The target was the CRISPR system Cms protein Csm2.

Target sequence: MEKIEFYQDRARGVIKPTLFSDEAEKWATGIWASSKKKMKDGKEQLENNKRSQIRKFYDEVLRLNGNLKTNHEDWEVVLPYVNMLIAKAAYARGRNSLVTDEFVRMIRECVAEVQRPQDLDIFANFFEAFMGFYRQYD

Starting antibody Fv (heavy chain H: and light chain L:, each numbered sequentially): VH: EVQLVQSGAEVKKPGSSVKVSCKASGYTFTFFNMHWVRQAPGQGLEWIGEIDPLFDDINYNQKFKDRATLTVDKSTSTAYMELSSLRSEDTAVYYCARLIFAEFDAFALDIWGQGTLVTVSS VL: DIQMTQSPSSVSASVGDRVTITCKASQGGRDYFAWYQQKPGKSPKLLIYAAGKLQSGVPSRFSDSGSGTDFTLTISSLQPEDFATYFCQQTFGIPFTFGGGTKVEIK

The predicted pose of the binder on its target:
Amino acid sequence: MEKIEFYQDRARGVIKPTLFSDEAEKWATGIWASSKKKMKDGKEQLENNKRSQIRKFYDEVLRLNGNLKTNHEDWEVVLPYVNMLIAKAAYARGRNSLVTDEFVRMIRECVAEVQRPQDLDIFANFFEAFMGFYRQYD
Amino acid sequence: EVQLVQSGAEVKKPGSSVKVSCKASGYTFTFFNMHWVRQAPGQGLEWIGEIDPLFDDINYNQKFKDRATLTVDKSTSTAYMELSSLRSEDTAVYYCARLIFAEFDAFALDIWGQGTLVTVSS
Amino acid sequence: DIQMTQSPSSVSASVGDRVTITCKASQGGRDYFAWYQQKPGKSPKLLIYAAGKLQSGVPSRFSDSGSGTDFTLTISSLQPEDFATYFCQQTFGIPFTFGGGTKVEIK
Repeated sequence: MEKIEFYQDRARGVIKPTLFSDEAEKWATGIWASSKKKMKDGKEQLENNKRSQIRKFYDEVLRLNGNLKTNHEDWEVVLPYVNMLIAKAAYARGRNSLVTDEFVRMIRECVAEVQRPQDLDIFANFFEAFMGFYRQYD
Repeated sequence: EVQLVQSGAEVKKPGSSVKVSCKASGYTFTFFNMHWVRQAPGQGLEWIGEIDPLFDDINYNQKFKDRATLTVDKSTSTAYMELSSLRSEDTAVYYCARLIFAEFDAFALDIWGQGTLVTVSS
Repeated sequence: DIQMTQSPSSVSASVGDRVTITCKASQGGRDYFAWYQQKPGKSPKLLIYAAGKLQSGVPSRFSDSGSGTDFTLTISSLQPEDFATYFCQQTFGIPFTFGGGTKVEIK
């Protein structure tokens, strides 16, 4: 999968037109493809990258974004917690094999694109689109 | 200064439960997994389990899975380990310890609490 | 469970001696173990992790070597403050397991 880029033109603020569509779908398919799977009761079930585990990361992104938009917290206070998501993904991979390297890569690349408050909103929207496409693999 | 400060020594009867607290200070509590390790008198170290304080993801040593409960209180930066159905062989010093992560999945317990002696006697 | 066999169980040594402590895991997994020092009545203290990375404040006379299942902690010149019990730990399998310990005593 290609590197995640939020912007077609960052200086002009032009969001990549397919970010919340084709790009989110490619990553949802790629994360599922990287996952360990097992047949149970005639249905394919994930043993890692489970939707419930991935949703914990999504819910944290939403909470951090809400802290900026609703609770008016300072960017400098919120940004370290956004960056912490990389470490949490690495822990989930390394400690419990709850997620794959591809999921860690998705988080790392998204967080790298979050440089200012508007970018956290884009991250939340990308992750929402991703979760919508990933729903079919639950 | 990074510190883990544990609750005081406890004397318990067989069949009862104990809940040991571990208060973290000097770092962001949710950034690091908290581990619990015990040491019986004159013995080695035995891993009980770990908890991710952000997501509440828990791994137990299978030996303790039915009796141990790990929890956190994020508002007070405090981790808890509860051990039920106590036996005399559960007499030990119980430690909390913070997990650190380096590249290539290099994990270690870099900061340890002072230990909590739990004595189980009839 | 990954069994950790640590040897020797004790060693008598003098200040200035070279001391080596060996750990063997029943299964391979990583190119390093974590090493801890424990003095009587105290909690363990991290010495080395991540393929020879010394924890802050740990003197350079401590080193480790090895790979796969076999690892060695070396104290190149034993000092009075080094008389303690030492533990190895594997962190690549659940549950985490520790070696049985090596007590380093004054000769």

All structures and outcomes here were predicted rather than measured, and real binding may differ.

## Mutant 1: H:L54K

The swap H:L54K, in CDR-H2, was expected to hurt badly. H:Leu54 had rested against target Glu60, Met84 and Lys88, whereas the mutant could not be placed reliably on the target. Although lysine might have paired with Glu60, it probably paid too much for burying a positive charge beside Lys88.

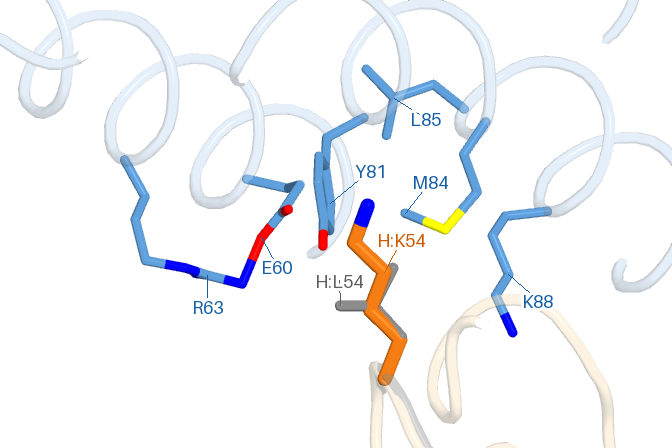
H:L54K laid onto the earlier pose near target Glu60, Met84 and Lys88, with the old side chain gray, the new one orange and target residues blue. In every panel, a dashed line is a polar contact in that particular model; the description keeps to bonds found in a majority of the models.

## Mutant 2: H:L54M

With H:L54M, the modelled interaction hardly changed. Methionine kept leucine's contacts with target Glu60 and Lys88 but not Met84, and H:Asp57 lost its hydrogen bond to target Gln53. Another nonpolar side chain seemed acceptable without offering an advantage, so leucine stayed.

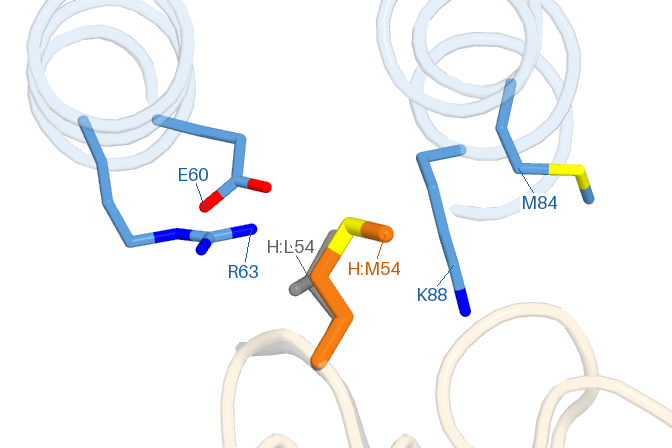
H:L54M beside target Glu60, Arg63, Met84 and Lys88.

## Mutant 3: L:F96W

The CDR-L3 swap L:F96W was expected neither to help nor to hurt. Tryptophan lay against target Arg95, as phenylalanine had, while H:Leu99 lost contact with that arginine. The larger ring found no new partner and was not kept.

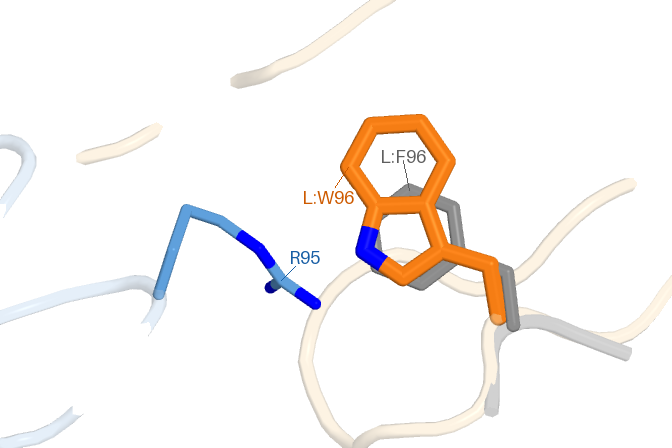
L:F96W next to target Arg95.

## Mutant 4: H:F55L

The modelled interaction got weaker with H:F55L in CDR-H2. H:Phe55 had packed against target Lys56, Phe57 and Lys88. Leucine lost the Lys88 contact and made backbone hydrogen bonds with target Gln53 and Lys56. The binder also shifted, gaining CDR-H1 contacts but breaking the links from H:Asp57 to Gln53 and Lys56. The aromatic ring may have helped seat the loop.

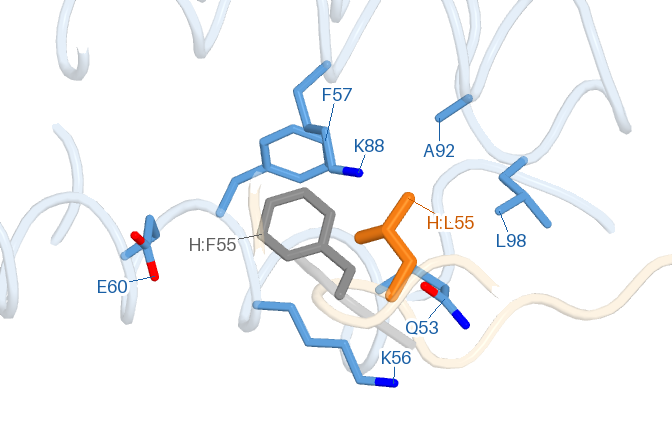
H:F55L among target residues including Gln53, Lys56, Phe57 and Lys88.

## Mutant 5: L:I94W

Predicted binding stayed about level after L:I94W in CDR-L3. Isoleucine had only grazed target Arg95, while tryptophan pressed against both Gly94 and Arg95. H:Glu50 gained a hydrogen bond to target Tyr91, but those from H:Asp57 to target Gln53 and from H:Asn59 to target Asn96 disappeared. Gains and losses apparently cancelled.

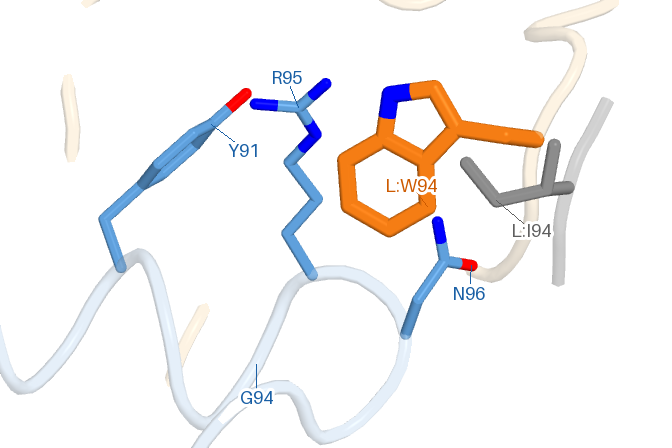
L:I94W with target Tyr91, Gly94, Arg95 and Asn96.

## Mutant 6: H:D52Q

H:D52Q made the modelled interaction much weaker. H:Asp52, in CDR-H2, had lain against target Lys88 and formed a salt bridge with it, and the mutant had no dependable binding position. Glutamine can form hydrogen bonds but is longer and neutral, suggesting that aspartate's charge, compact shape or both mattered.

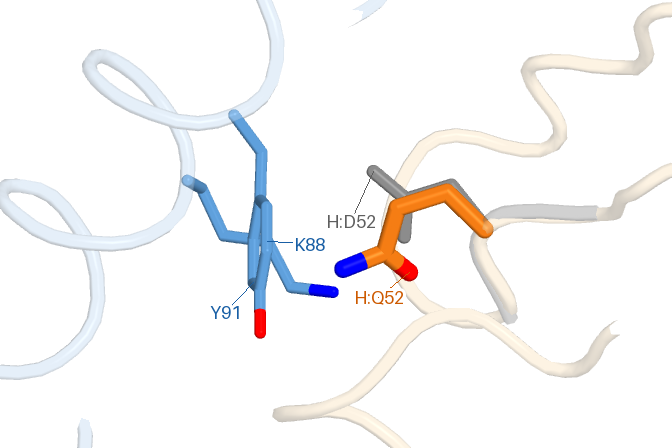
H:D52Q laid onto the earlier pose, with target Lys88 and Tyr91.

## Mutant 7: H:N59Y

Little change in binding was expected from H:N59Y in CDR-H2. Tyrosine gave up asparagine's hydrogen bond to target Asn96 and leaned on target Arg95 and Leu98 instead, while H:Asn33 gained a hydrogen bond to target Lys88. The trade looked even, and the starting design remained the running best.

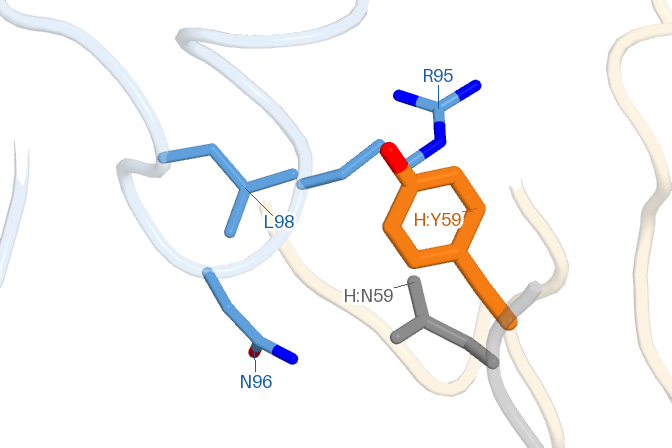
H:N59Y near target Arg95, Asn96 and Leu98.

## Mutant 8: H:F101L

The modelled interaction got stronger with H:F101L in CDR-H3. Phenylalanine had sat against target Ala90 and Tyr91, whereas leucine only brushed Ala87 and Ala90. The salt bridge from H:Asp105 to target Arg93 was also lost. These contacts did not explain the gain, though a smaller side chain may have let the loop settle more easily. This mutant became the running best.

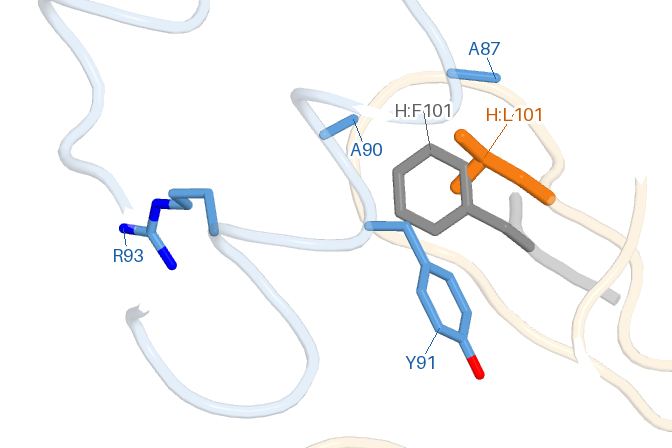
H:F101L with target Ala87, Ala90, Tyr91 and Arg93.

## Mutant 9: H:F55L

Repeated on the design carrying H:F101L, H:F55L was expected to hurt severely. Phenylalanine had touched target Lys56 and Phe57, with a backbone hydrogen bond to Lys56. Leucine lost Lys56 and lay against target Phe57, Glu60 and Lys88, while H:Asn59 let go of target Asn96. Again, the disturbance seemed to spread along CDR-H2.

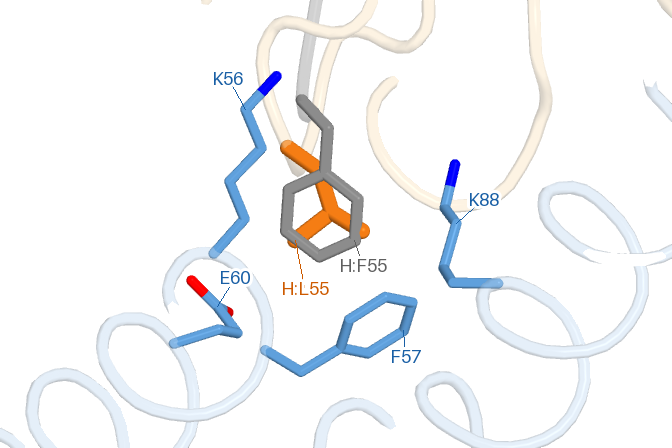
H:F55L beside target Lys56, Phe57, Glu60 and Lys88.

## Mutant 10: H:A106K

H:A106K, in CDR-H3, was expected to help. Neither alanine nor lysine touched the target consistently, but H:Leu99 gained a backbone hydrogen bond to target Tyr91 and recovered its contact with target Arg95. The benefit was therefore probably indirect, perhaps arising from the loop's shape. The swap joined H:F101L in the running best.

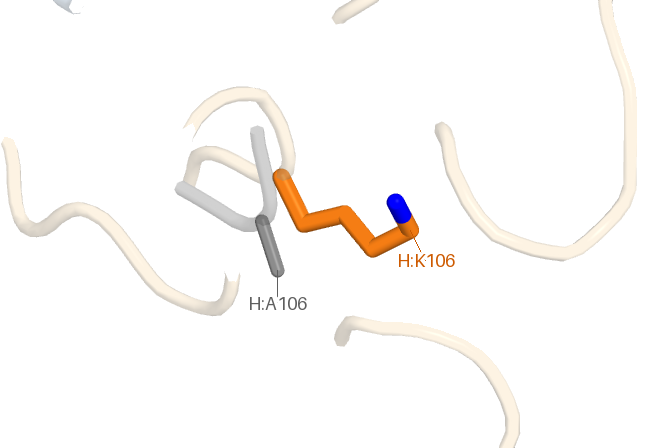
H:A106K, with no target residue near enough to draw.

## Mutant 11: H:F55L

On the H:F101L + H:A106K background, H:F55L greatly weakened the modelled interaction. H:Phe55 had contacted target Lys56, Phe57 and Lys88, its backbone hydrogen-bonding to Lys56. With leucine, no trustworthy arrangement emerged. Its repeated cost suggested that this site needed the broad ring as well as nonpolar character.

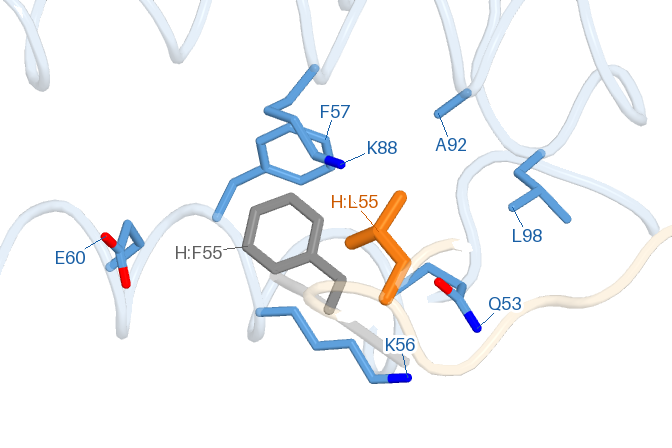
H:F55L with target residues including Lys56, Phe57 and Lys88.

## Mutant 12: H:E103V

A large loss of binding was expected from H:E103V in CDR-H3. Neither glutamate nor valine made lasting contact with the target, yet neighbouring H:Phe104 came away from target Ile86 and Ala90. Replacing a charged residue with a branched, nonpolar one may have reshaped the loop that presented that ring.

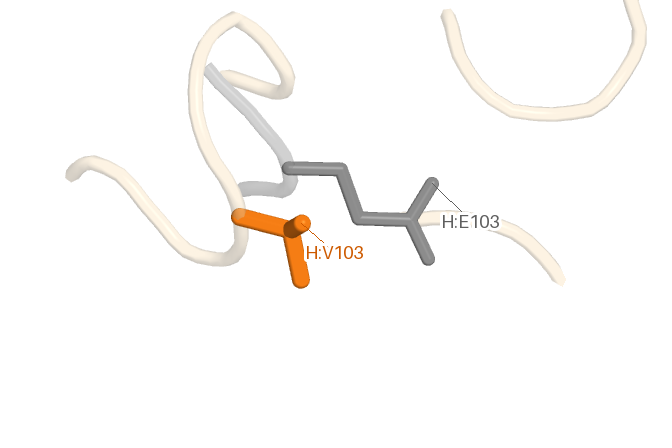
H:E103V, with no target residue within drawing range.

## Mutant 13: H:T30A

The CDR-H1 swap H:T30A was expected to hurt. Alanine preserved threonine's backbone hydrogen bond to target Lys88, so the contacts left the result unexplained. Threonine's side chain may have supported the local loop structure.

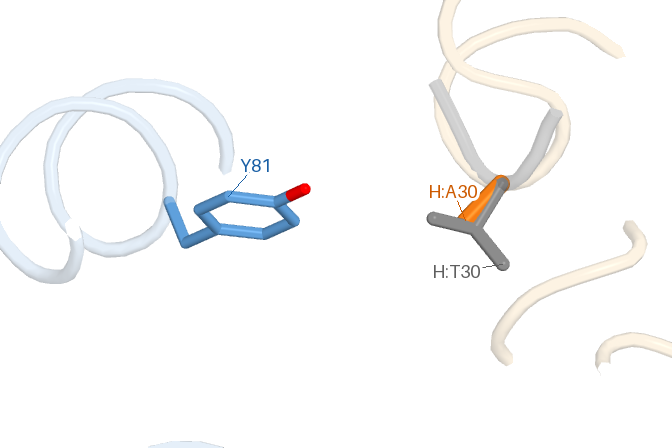
H:T30A near target Tyr81.

## Mutant 14: H:D52F

With H:D52F, the modelled interaction became far weaker. Phenylalanine could not reproduce aspartate's salt bridge to target Lys88, and the binder's placement became uncertain. Since polar glutamine had fared similarly, the likeliest explanation was the loss of a small acidic partner for that lysine.

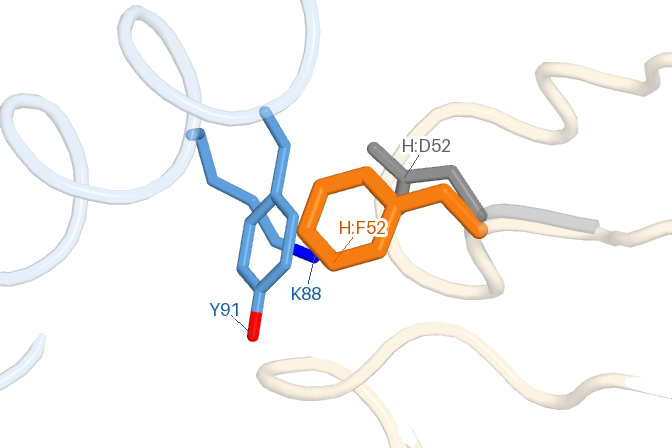
H:D52F laid onto the earlier pose, beside target Lys88 and Tyr91.

## Mutant 15: H:T28L

H:T28L, in CDR-H1, was expected to hurt greatly. Leucine kept threonine's contact with target Tyr81 and added a backbone hydrogen bond to it, but the binder moved. H:Phe31 reached target Leu64 and Leu85, while H:Asp57 lost target Gln53 and Lys56, and H:Asn59 lost its hydrogen bond to the backbone of target Arg95. Gains in CDR-H1 apparently could not repay the losses in CDR-H2.

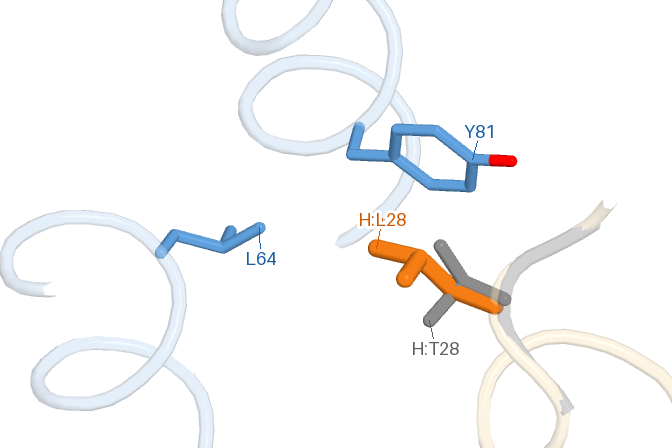
H:T28L near target Leu64 and Tyr81, with the old binder laid onto the new pose.

## Mutant 16: H:L54D

The modelled interaction weakened sharply with H:L54D. Leucine had nestled against target Glu60 and Lys88, but aspartate left the binder without a convincing fit. Both charges had now fared poorly where methionine was tolerated, plausibly because either one faced a like charge and sacrificed nonpolar packing.

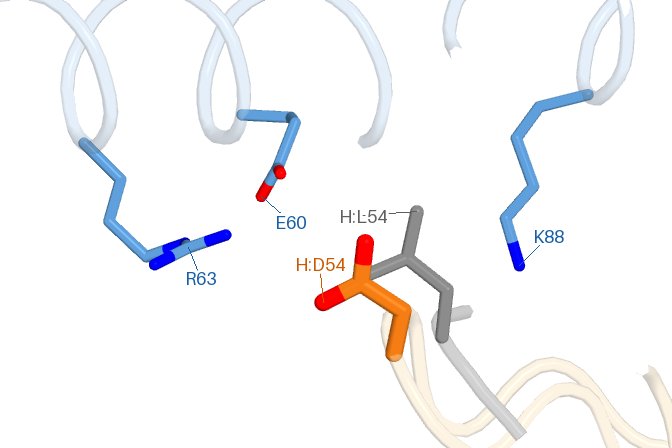
H:L54D with target Glu60, Arg63 and Lys88.

## Mutant 17: H:F104D

The CDR-H3 swap H:F104D was expected to hurt badly. Phenylalanine had covered target Ile86 and Ala90, whereas aspartate scarcely reached Ala90, and L:Ile94 lost contact with target Asn96. A short, charged side chain was probably a poor match for this nonpolar patch of helix.

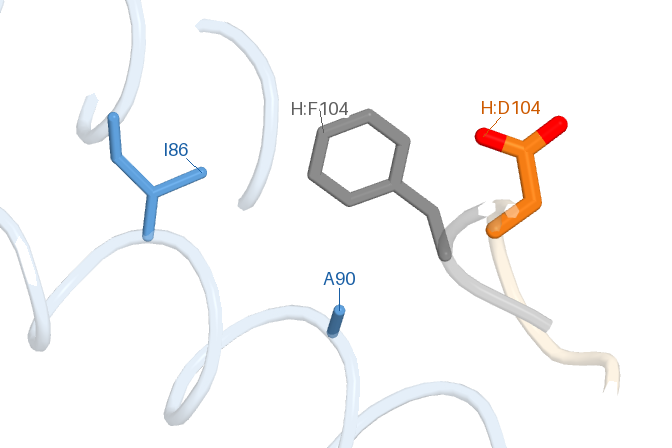
H:F104D beside target Ile86 and Ala90.

## The final design and what the predictions favored

The overall best was H:F101L + H:A106K, with a confidently modelled interface and a predicted interaction much stronger than at the start.

Final sequence: VH: EVQLVQSGAEVKKPGSSVKVSCKASGYTFTFFNMHWVRQAPGQGLEWIGEIDPLFDDINYNQKFKDRATLTVDKSTSTAYMELSSLRSEDTAVYYCARLILAEFDKFALDIWGQGTLVTVSS VL: DIQMTQSPSSVSASVGDRVTITCKASQGGRDYFAWYQQKPGKSPKLLIYAAGKLQSGVPSRFSDSGSGTDFTLTISSLQPEDFATYFCQQTFGIPFTFGGGTKVEIK

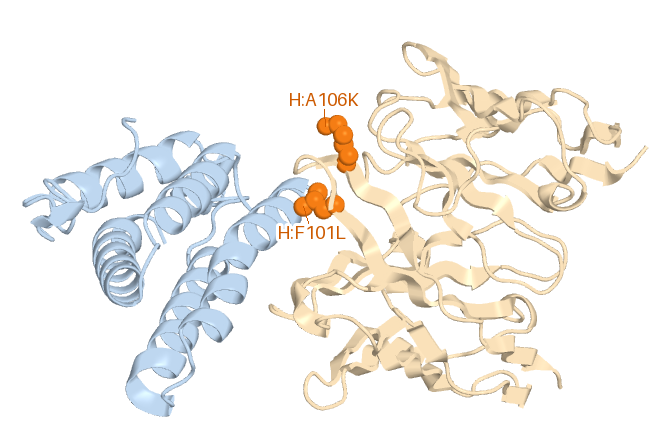
The whole final complex, with the target pale blue, the binder pale orange and side chains that differ from the start as orange spheres.

The predictions favored acidic partners for the target's basic residues, most clearly H:Asp52 for Lys88. H:Asp57 and H:Glu50 likewise paired with target Lys56 and Arg95, though neither was swapped. Nearby, the preferred side chains were nonpolar at H:54 and aromatic at H:55, with threonines retained at H:28 and H:30.

In CDR-H3, the favored design set H:Phe104 against target Ile86 and Ala90, and gathered H:Leu99, H:Leu101 and H:Phe107 around target Tyr91. Leucine was preferred to phenylalanine at H:101, and charged H:Glu103 and H:Lys106 to the nonpolar alternatives tried, despite their lack of stable target contacts.

The predictions argued against placing a charge at H:54, removing the acid at H:52, or giving up the rings at H:55 and H:104. Larger aromatics at H:59, L:94 and L:96 brought no expected benefit, and new contacts did not pay when they came at the expense of the polar links made by CDR-H2.